User: The target is a bacterial DUF3276 family protein.

Target sequence: MNVKNLTKGLKYKGEAEGKRQTYYVFEGSGYYFVISFKKNDPNTGNFNVVESDAVEYVLKKFSGSNGITAKDVFKASSKTRYFYGDLEALNVLYVLVATNRAKVDGRYKSMALYFNIK

Starting antibody Fv, with heavy (HC) and light (LC) chains each numbered sequentially: VH: QVQLQQSGPRLVRPSQTLSLTCAISGDSVTSSSAFWSWIRQSPSRGLEWLGRTIYSYGWLDDYAVSVKSRITVNPDTSRNQFTLQLNSVTPEDTALYYCARYPRRGSFSSDYFDYWGQGTLVTVSS VL: QSALTQPASVSGSPGQSITISCTGTSSDVVLIMLVSWYQQHPDKAPKVLLYEINFRSSGVSSRFSGSKSGNTASLTISGLQAEDQADYHCSSYLRRGGRVFGGGTKLTVL

Computed backbone of the complex, before any changes:
Amino acid sequence: MNVKNLTKGLKYKGEAEGKRQTYYVFEGSGYYFVISFKKNDPNTGNFNVVESDAVEYVLKKFSGSNGITAKDVFKASSKTRYFYGDLEALNVLYVLVATNRAKVDGRYKSMALYFNIK
Amino acid sequence: QVQLQQSGPRLVRPSQTLSLTCAISGDSVTSSSAFWSWIRQSPSRGLEWLGRTIYSYGWLDDYAVSVKSRITVNPDTSRNQFTLQLNSVTPEDTALYYCARYPRRGSFSSDYFDYWGQGTLVTVSS
Amino acid sequence: QSALTQPASVSGSPGQSITISCTGTSSDVVLIMLVSWYQQHPDKAPKVLLYEINFRSSGVSSRFSGSKSGNTASLTISGLQAEDQADYHCSSYLRRGGRVFGGGTKLTVL
């Protein structure tokens, strides 16, 4: 996917460090885009669409919580239909990190990322 | 190679239930990486997405508002298939029905209907 | 009435280029940058040509290309051939994970 063309006209919001790569977050009308670039090709990569109301739902539900994983978020919200799994929940958490509403807790040495929600 | 094979009756009387089956080969109905969908096509409405199901920590369904009160999409894991059930049909439900797969929206997923069944023309008439 | 609008028909002569448009009625509902395009010959299921605006599916000729401007996606077919005569459908993401199709465009090769 040519992600440079997708980000034209979008507002850059910040970034989040994942386990293997950095994710860049852009905002459109009612959506966020969580974008990663392929190694050695700054014009191609992957993206995920995140609905803004899913971000606000997670922020409202988990504000002040520490040590939260994407799986915790998905399990707590499984009846709301904001997410279809922990991968979608992870992208919401990346949006929260990129917008300074959460932080990754680096004290956990695990395959999963742990988040502290402000 | 994923293949979708449809079956079901081609004539349904008004007020009855339309029921169609889509058998999957080359993939699993319990794959968490794809949605299993029904789409119909008529001259007056063109292509119309009806609904879908996916297995992800349980079965999660979504239906188009226009049919939400009458539709169910049911997986059958033992036979690796999924069915469309549309209740209380009228002649306006006459259409060419397709099952289709599309990748789940997430990291590294494509967002298009990549495999389609052969189509089943269903006529609703007395 | 669909949230994606296509012209009902387009025509061209062999060797020409033609463009089919797909316009979203609201950016809050339809995400135009995820538009995919399908070719449908008579009595056949649709076949994906393009996804995510301009990526071609495996085996699709480079004569098929895509672009977007504002809330409109476009499919361009260059070097028009007789076998390109078909219906063309656009589709995109609808909020909450659903999908929507445009009304379809009949392409006639003269």

Expert: All structures, and all verdicts on whether binding rises, falls or holds, are computed rather than measured.

User: What happens with HC serine 56 to leucine, HC glycine 106 to leucine, LC phenylalanine 55 to threonine and LC arginine 96 to asparagine?

Expert: This variant ranks far below the starting design, which remains the parent, or best design so far. In the parent, HC Ser56 hydrogen-bonds to the target's Tyr84 backbone, HC Gly106 grazes Asn48 and LC Phe55 rests on Met1. LC Arg96 lies against Arg81 and bonds through its backbone to Glu51. (Residues without HC or LC are the target's.) The variant cannot be placed reliably, so its contacts are unknown.

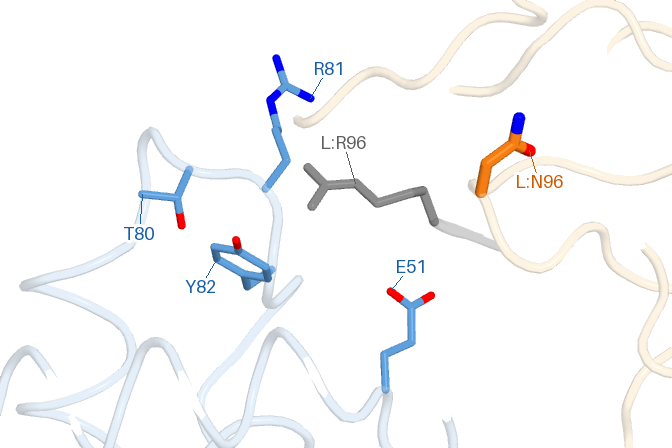
LC arginine 96 to asparagine is overlaid on the parent's pose near Glu51 and Arg81, with the old side chain gray, the new one orange and target residues blue. Dashes in these pictures mark polar contacts in a single prediction; only those that persist from model to model count as bonds in the text.

User: What about HC phenylalanine 35 to tyrosine?

Expert: It is predicted to diminish binding, so the parent stays. HC Phe35 packs against Tyr84, whereas the variant has no dependable pose. The site may have no room or partner for the added hydroxyl.

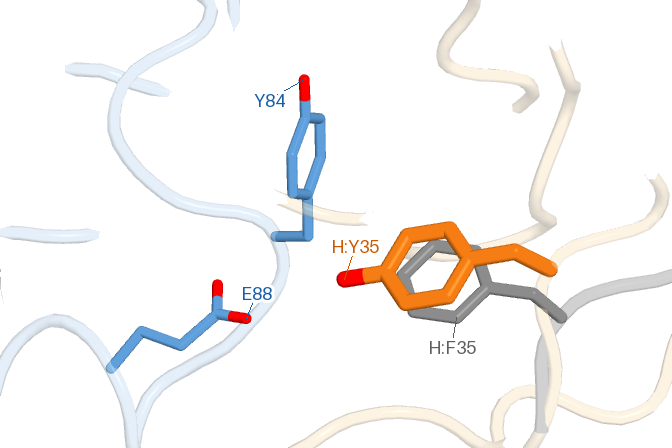
HC phenylalanine 35 to tyrosine is shown beside Tyr84 and Glu88.

User: And HC tyrosine 57 to isoleucine, HC arginine 105 to tryptophan and HC serine 107 to leucine?

Expert: These come out far behind in the prediction and are dropped. In the parent, HC Tyr57 contacts Phe74 and Gly85, HC Arg105 brushes Asn48, and HC Ser107 hydrogen-bonds to Asn48. Leucine's side chain cannot make that bond, but with the variant's placement uncertain, the cause stays open.

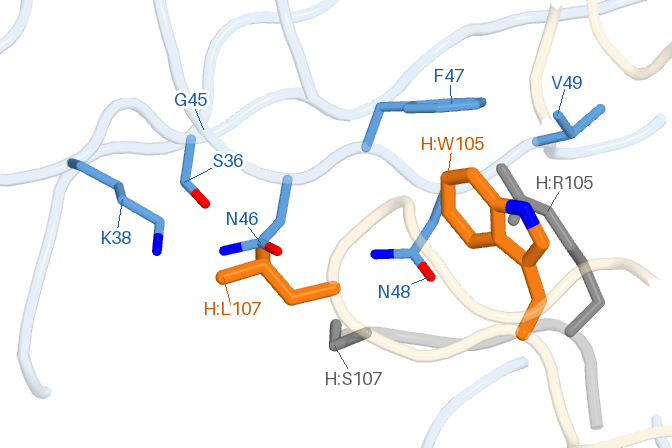
HC serine 107 to leucine and HC arginine 105 to tryptophan are overlaid on the parent's pose near Phe47 and Asn48.

User: How do HC serine 56 to asparagine, HC glycine 58 to arginine and HC phenylalanine 108 to tryptophan fare?

Expert: They are expected to enhance affinity, and this variant becomes the parent. HC Asn56 keeps the bond to the Tyr84 backbone and adds packing against Phe74 and Tyr84. The other two positions previously lacked steady contacts. Now HC Arg58 lies against Phe74 and bonds to the Ser77 backbone, while HC Trp108 in CDR-H3 reaches Phe47. Larger side chains plausibly bridge gaps, though their separate contributions are unknown.

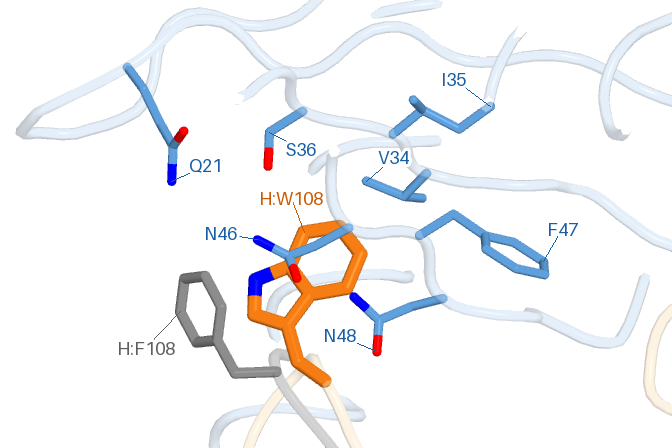
HC phenylalanine 108 to tryptophan is shown with Phe47 and Asn48.

User: What does LC phenylalanine 55 to lysine do?

Expert: It is predicted to be tolerated, ranking about level with the parent, which stays. Lysine gives up the ring's packing against Met1, suggesting that this CDR-L2 contact matters little.

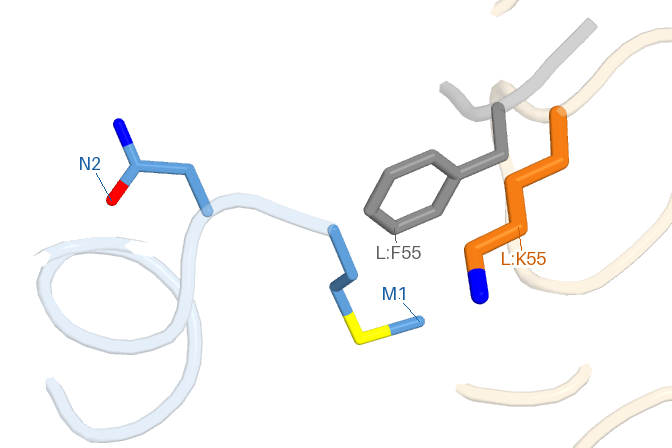
LC phenylalanine 55 to lysine is shown near Met1 and Asn2.

User: Suppose that replacement joins HC arginine 104 to tyrosine, LC valine 30 to leucine and LC methionine 33 to phenylalanine?

Expert: The combination is predicted to boost binding, and all four carry forward. HC Tyr104 trades arginine's salt bridge with Glu88 for a hydrogen bond and packing, keeps the Tyr84 contacts and adds a bond to the Gly85 backbone. LC Leu30 reaches Tyr31 and Val49, where valine had no lasting contact. LC Phe33 retains methionine's contact with Leu6 but not Phe47, and LC Lys55 only skims Met1. The added contacts may outweigh those lost.

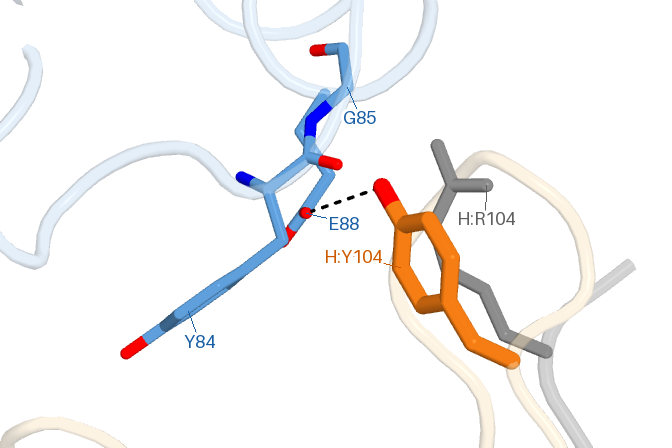
HC arginine 104 to tyrosine is shown with Tyr84, Gly85 and Glu88.

User: What of HC leucine 60 to phenylalanine, HC tryptophan 108 to phenylalanine, LC leucine 30 to isoleucine and LC arginine 95 to glycine?

Expert: This variant ranks lower and is set aside. HC Phe60 still meets Phe74 and Tyr84, and LC Ile30 adds the target's Phe33, but HC Phe108 leaves the Phe47 to Val49 strand for Tyr84 and Glu88. LC Gly95 loses arginine's bond to the Ser29 backbone and most contact with Tyr31. Bonds to the Ser77 and Tyr84 backbones also disappear elsewhere, and new ones to Arg81 and Glu88 apparently do not compensate.

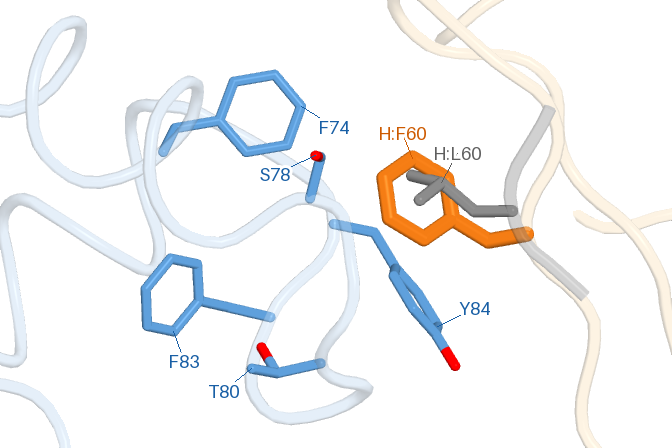
HC leucine 60 to phenylalanine is shown with Phe74 and Tyr84.

User: And HC tyrosine 104 to arginine, HC tryptophan 108 to isoleucine and LC arginine 95 to glycine?

Expert: The prediction puts them far behind, leaving the parent unchanged. HC Arg104 regains the Glu88 salt bridge but lacks tyrosine's bonds to the Tyr84 and Gly85 backbones. HC Ile108 loses hold of the Phe47 strand, and LC Gly95 scarcely reaches Tyr31. Charge pairing seems unable to offset these combined losses.

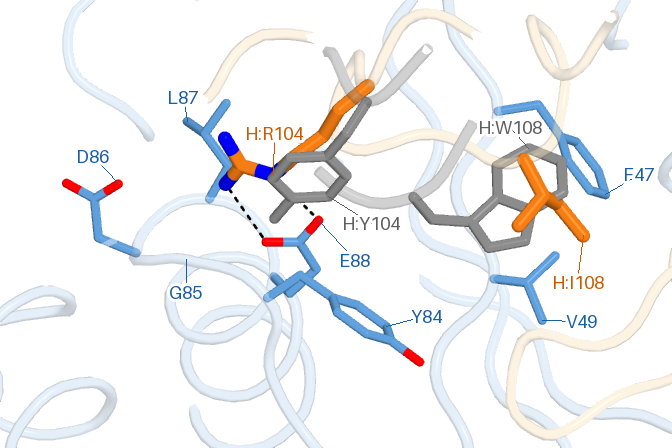
HC tyrosine 104 to arginine and HC tryptophan 108 to isoleucine are shown with Phe47, Tyr84 and Glu88.

User: How does HC leucine 60 to methionine compare?

Expert: It comes out ahead in the prediction and becomes the parent. Both side chains touch Phe74 and Tyr84, so local contacts do not explain the gain, though flexible methionine may fit the rings better. Elsewhere, LC Asp28 gains packing and a hydrogen bond with Tyr31.

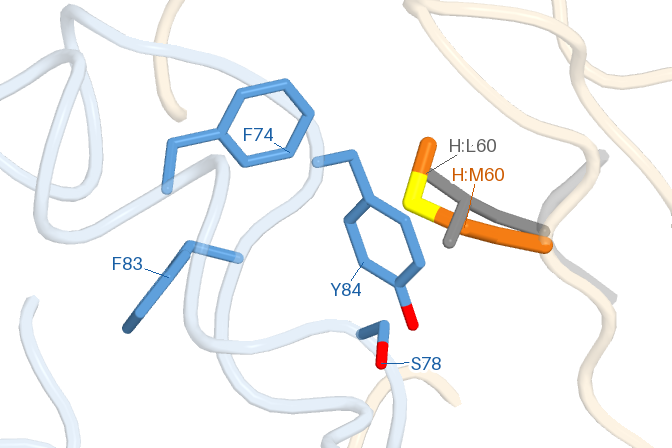
HC leucine 60 to methionine is shown with Phe74 and Tyr84.

User: What about HC phenylalanine 35 to tyrosine, HC tyrosine 104 to aspartate and LC leucine 30 to phenylalanine?

Expert: They are expected to reduce affinity sharply and are not kept. In the parent, both HC positions press against Tyr84, and LC Leu30 meets Tyr31 and Val49. No trustworthy pose emerges, but aspartate would remove a ring and could repel Glu88. HC Tyr35 also ranks lower on its own in the starting design.

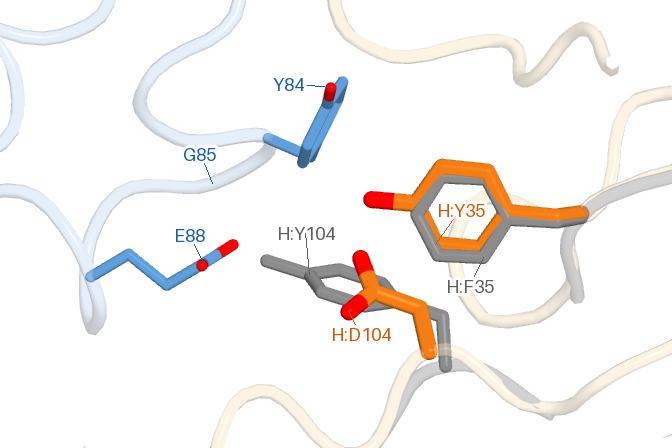
HC tyrosine 104 to aspartate and HC phenylalanine 35 to tyrosine are overlaid on the parent's pose near Tyr84 and Glu88.

User: What does LC arginine 95 to glycine do alone?

Expert: It is predicted to be damaging, so arginine stays. In this parent, LC Arg95 bonds to the Gly30 backbone and lies against Tyr31 and Glu51. Glycine holds none of these contacts and may loosen CDR-L3. HC Tyr104 also loses its bond to the Tyr84 backbone.

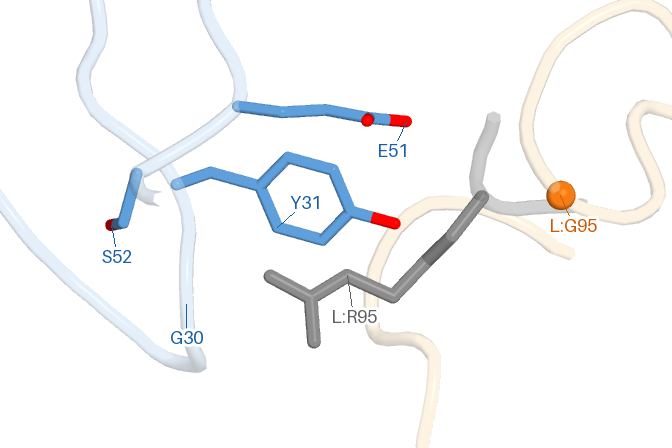
LC arginine 95 to glycine is shown with Gly30, Tyr31 and Glu51.

User: And HC methionine 60 to isoleucine, LC valine 29 to tryptophan and LC leucine 94 to methionine?

Expert: The variant ranks far lower and is discarded. HC Ile60 still touches Phe74 and Tyr84, and neither residue at LC 94 steadily engages the target. LC Trp29 exchanges Ser29 for Leu6, Leu10 and the target's Phe33. Although LC Arg96 gains a salt bridge with Glu51, LC Asp28 loses Tyr31 and HC Tyr104 loses its Tyr84 backbone bond. Tryptophan's bulk or isoleucine's branching may displace neighbors.

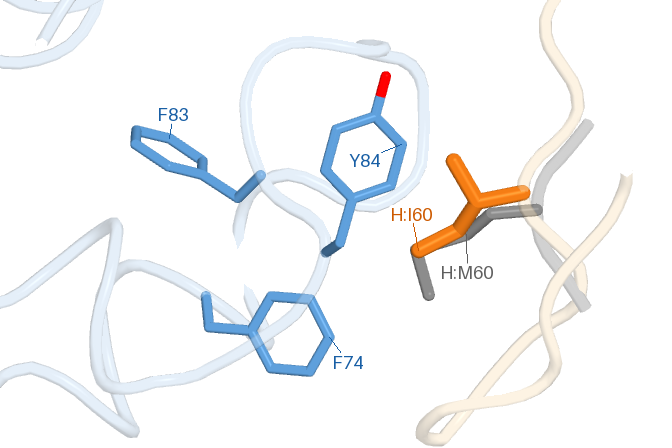
HC methionine 60 to isoleucine is shown with Phe74, Phe83 and Tyr84.

User: What follows from HC asparagine 56 to tyrosine, LC phenylalanine 33 to serine and LC arginine 96 to lysine?

Expert: Binding is predicted to diminish greatly, and the parent stands. There, HC Asn56 engages Phe74 and the Tyr84 backbone, LC Phe33 covers Leu6, and LC Arg96 bonds to Glu51 and pairs with Asp53. Tyrosine may crowd its site and serine may leave Leu6 uncovered, but the variant's pose is too uncertain to tell.

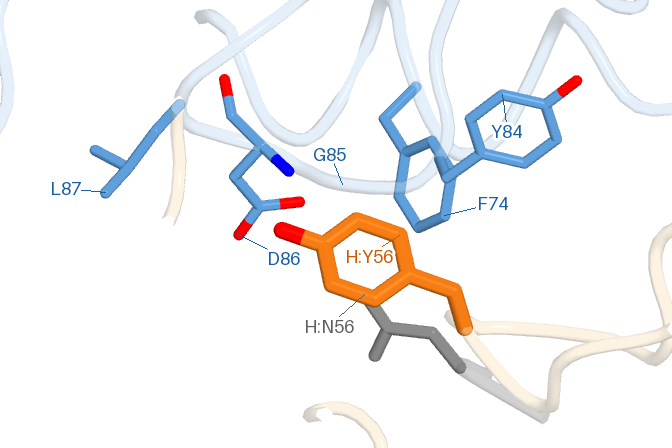
HC asparagine 56 to tyrosine is overlaid on the parent's pose near Phe74 and Tyr84.

User: How about HC tryptophan 108 to serine, LC valine 29 to tryptophan and LC phenylalanine 33 to aspartate?

Expert: These are predicted to be severely damaging and are not adopted. The parent's residues contact the Phe47 strand, Ser29 and Leu6, respectively, while the variant has no reliable placement. Swapping two aromatic side chains for small polar ones probably sacrifices hydrophobic packing.

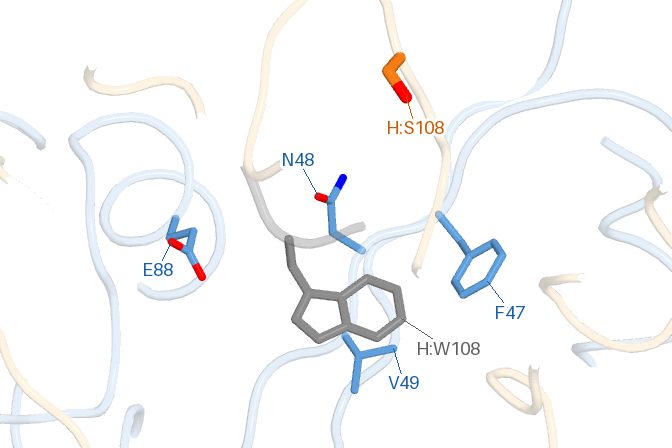
HC tryptophan 108 to serine is overlaid on the parent's pose near Phe47, Asn48 and Val49.

User: Which design is best overall?

Expert: The variant that introduces HC Met60 ranks far above the start, with a confidently predicted interface. It also carries HC Asn56, HC Arg58, HC Tyr104, HC Trp108, LC Leu30, LC Phe33 and LC Lys55.

Its sequence: VH: QVQLQQSGPRLVRPSQTLSLTCAISGDSVTSSSAFWSWIRQSPSRGLEWLGRTIYNYRWMDDYAVSVKSRITVNPDTSRNQFTLQLNSVTPEDTALYYCARYPYRGSWSSDYFDYWGQGTLVTVSS VL: QSALTQPASVSGSPGQSITISCTGTSSDVLLIFLVSWYQQHPDKAPKVLLYEINKRSSGVSSRFSGSKSGNTASLTISGLQAEDQADYHCSSYLRRGGRVFGGGTKLTVL

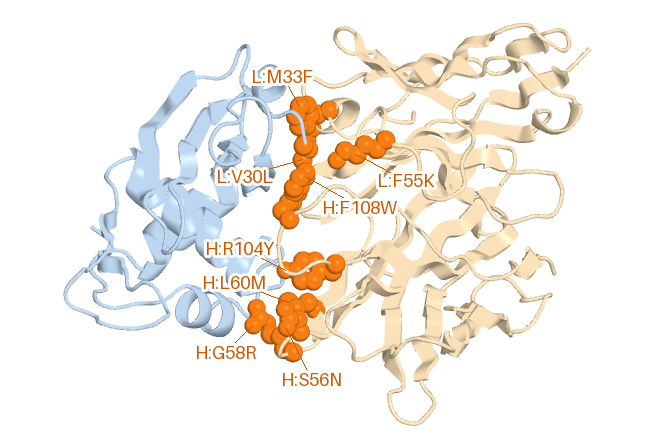
The final complex shows the target in pale blue and the binder in pale orange, with side chains that differ from the start as orange spheres.

User: What does this target want from a binder?

Expert: The predictions favor surrounding Phe74 and Tyr84 with packing and hydrogen bonds. That means phenylalanine at HC 35, a compact polar residue at HC 56, arginine at HC 58, flexible methionine at HC 60 and tyrosine at HC 104, with HC Arg52 and HC Asp62 bonding to Tyr84. They also favor tryptophan at HC 108 along the Phe47 strand, hydrophobic residues at LC 30 and LC 33, and arginines at LC 95 and LC 96 near Glu51 and Asp53. LC 55 accepts phenylalanine or lysine.

Single replacements argue against tyrosine at HC 35 and glycine at LC 95. Less certainly, combined replacements argue against shrinking HC 108, or placing bulky residues at HC 56, charge at HC 104, tryptophan at LC 29 or small polar residues at LC 33.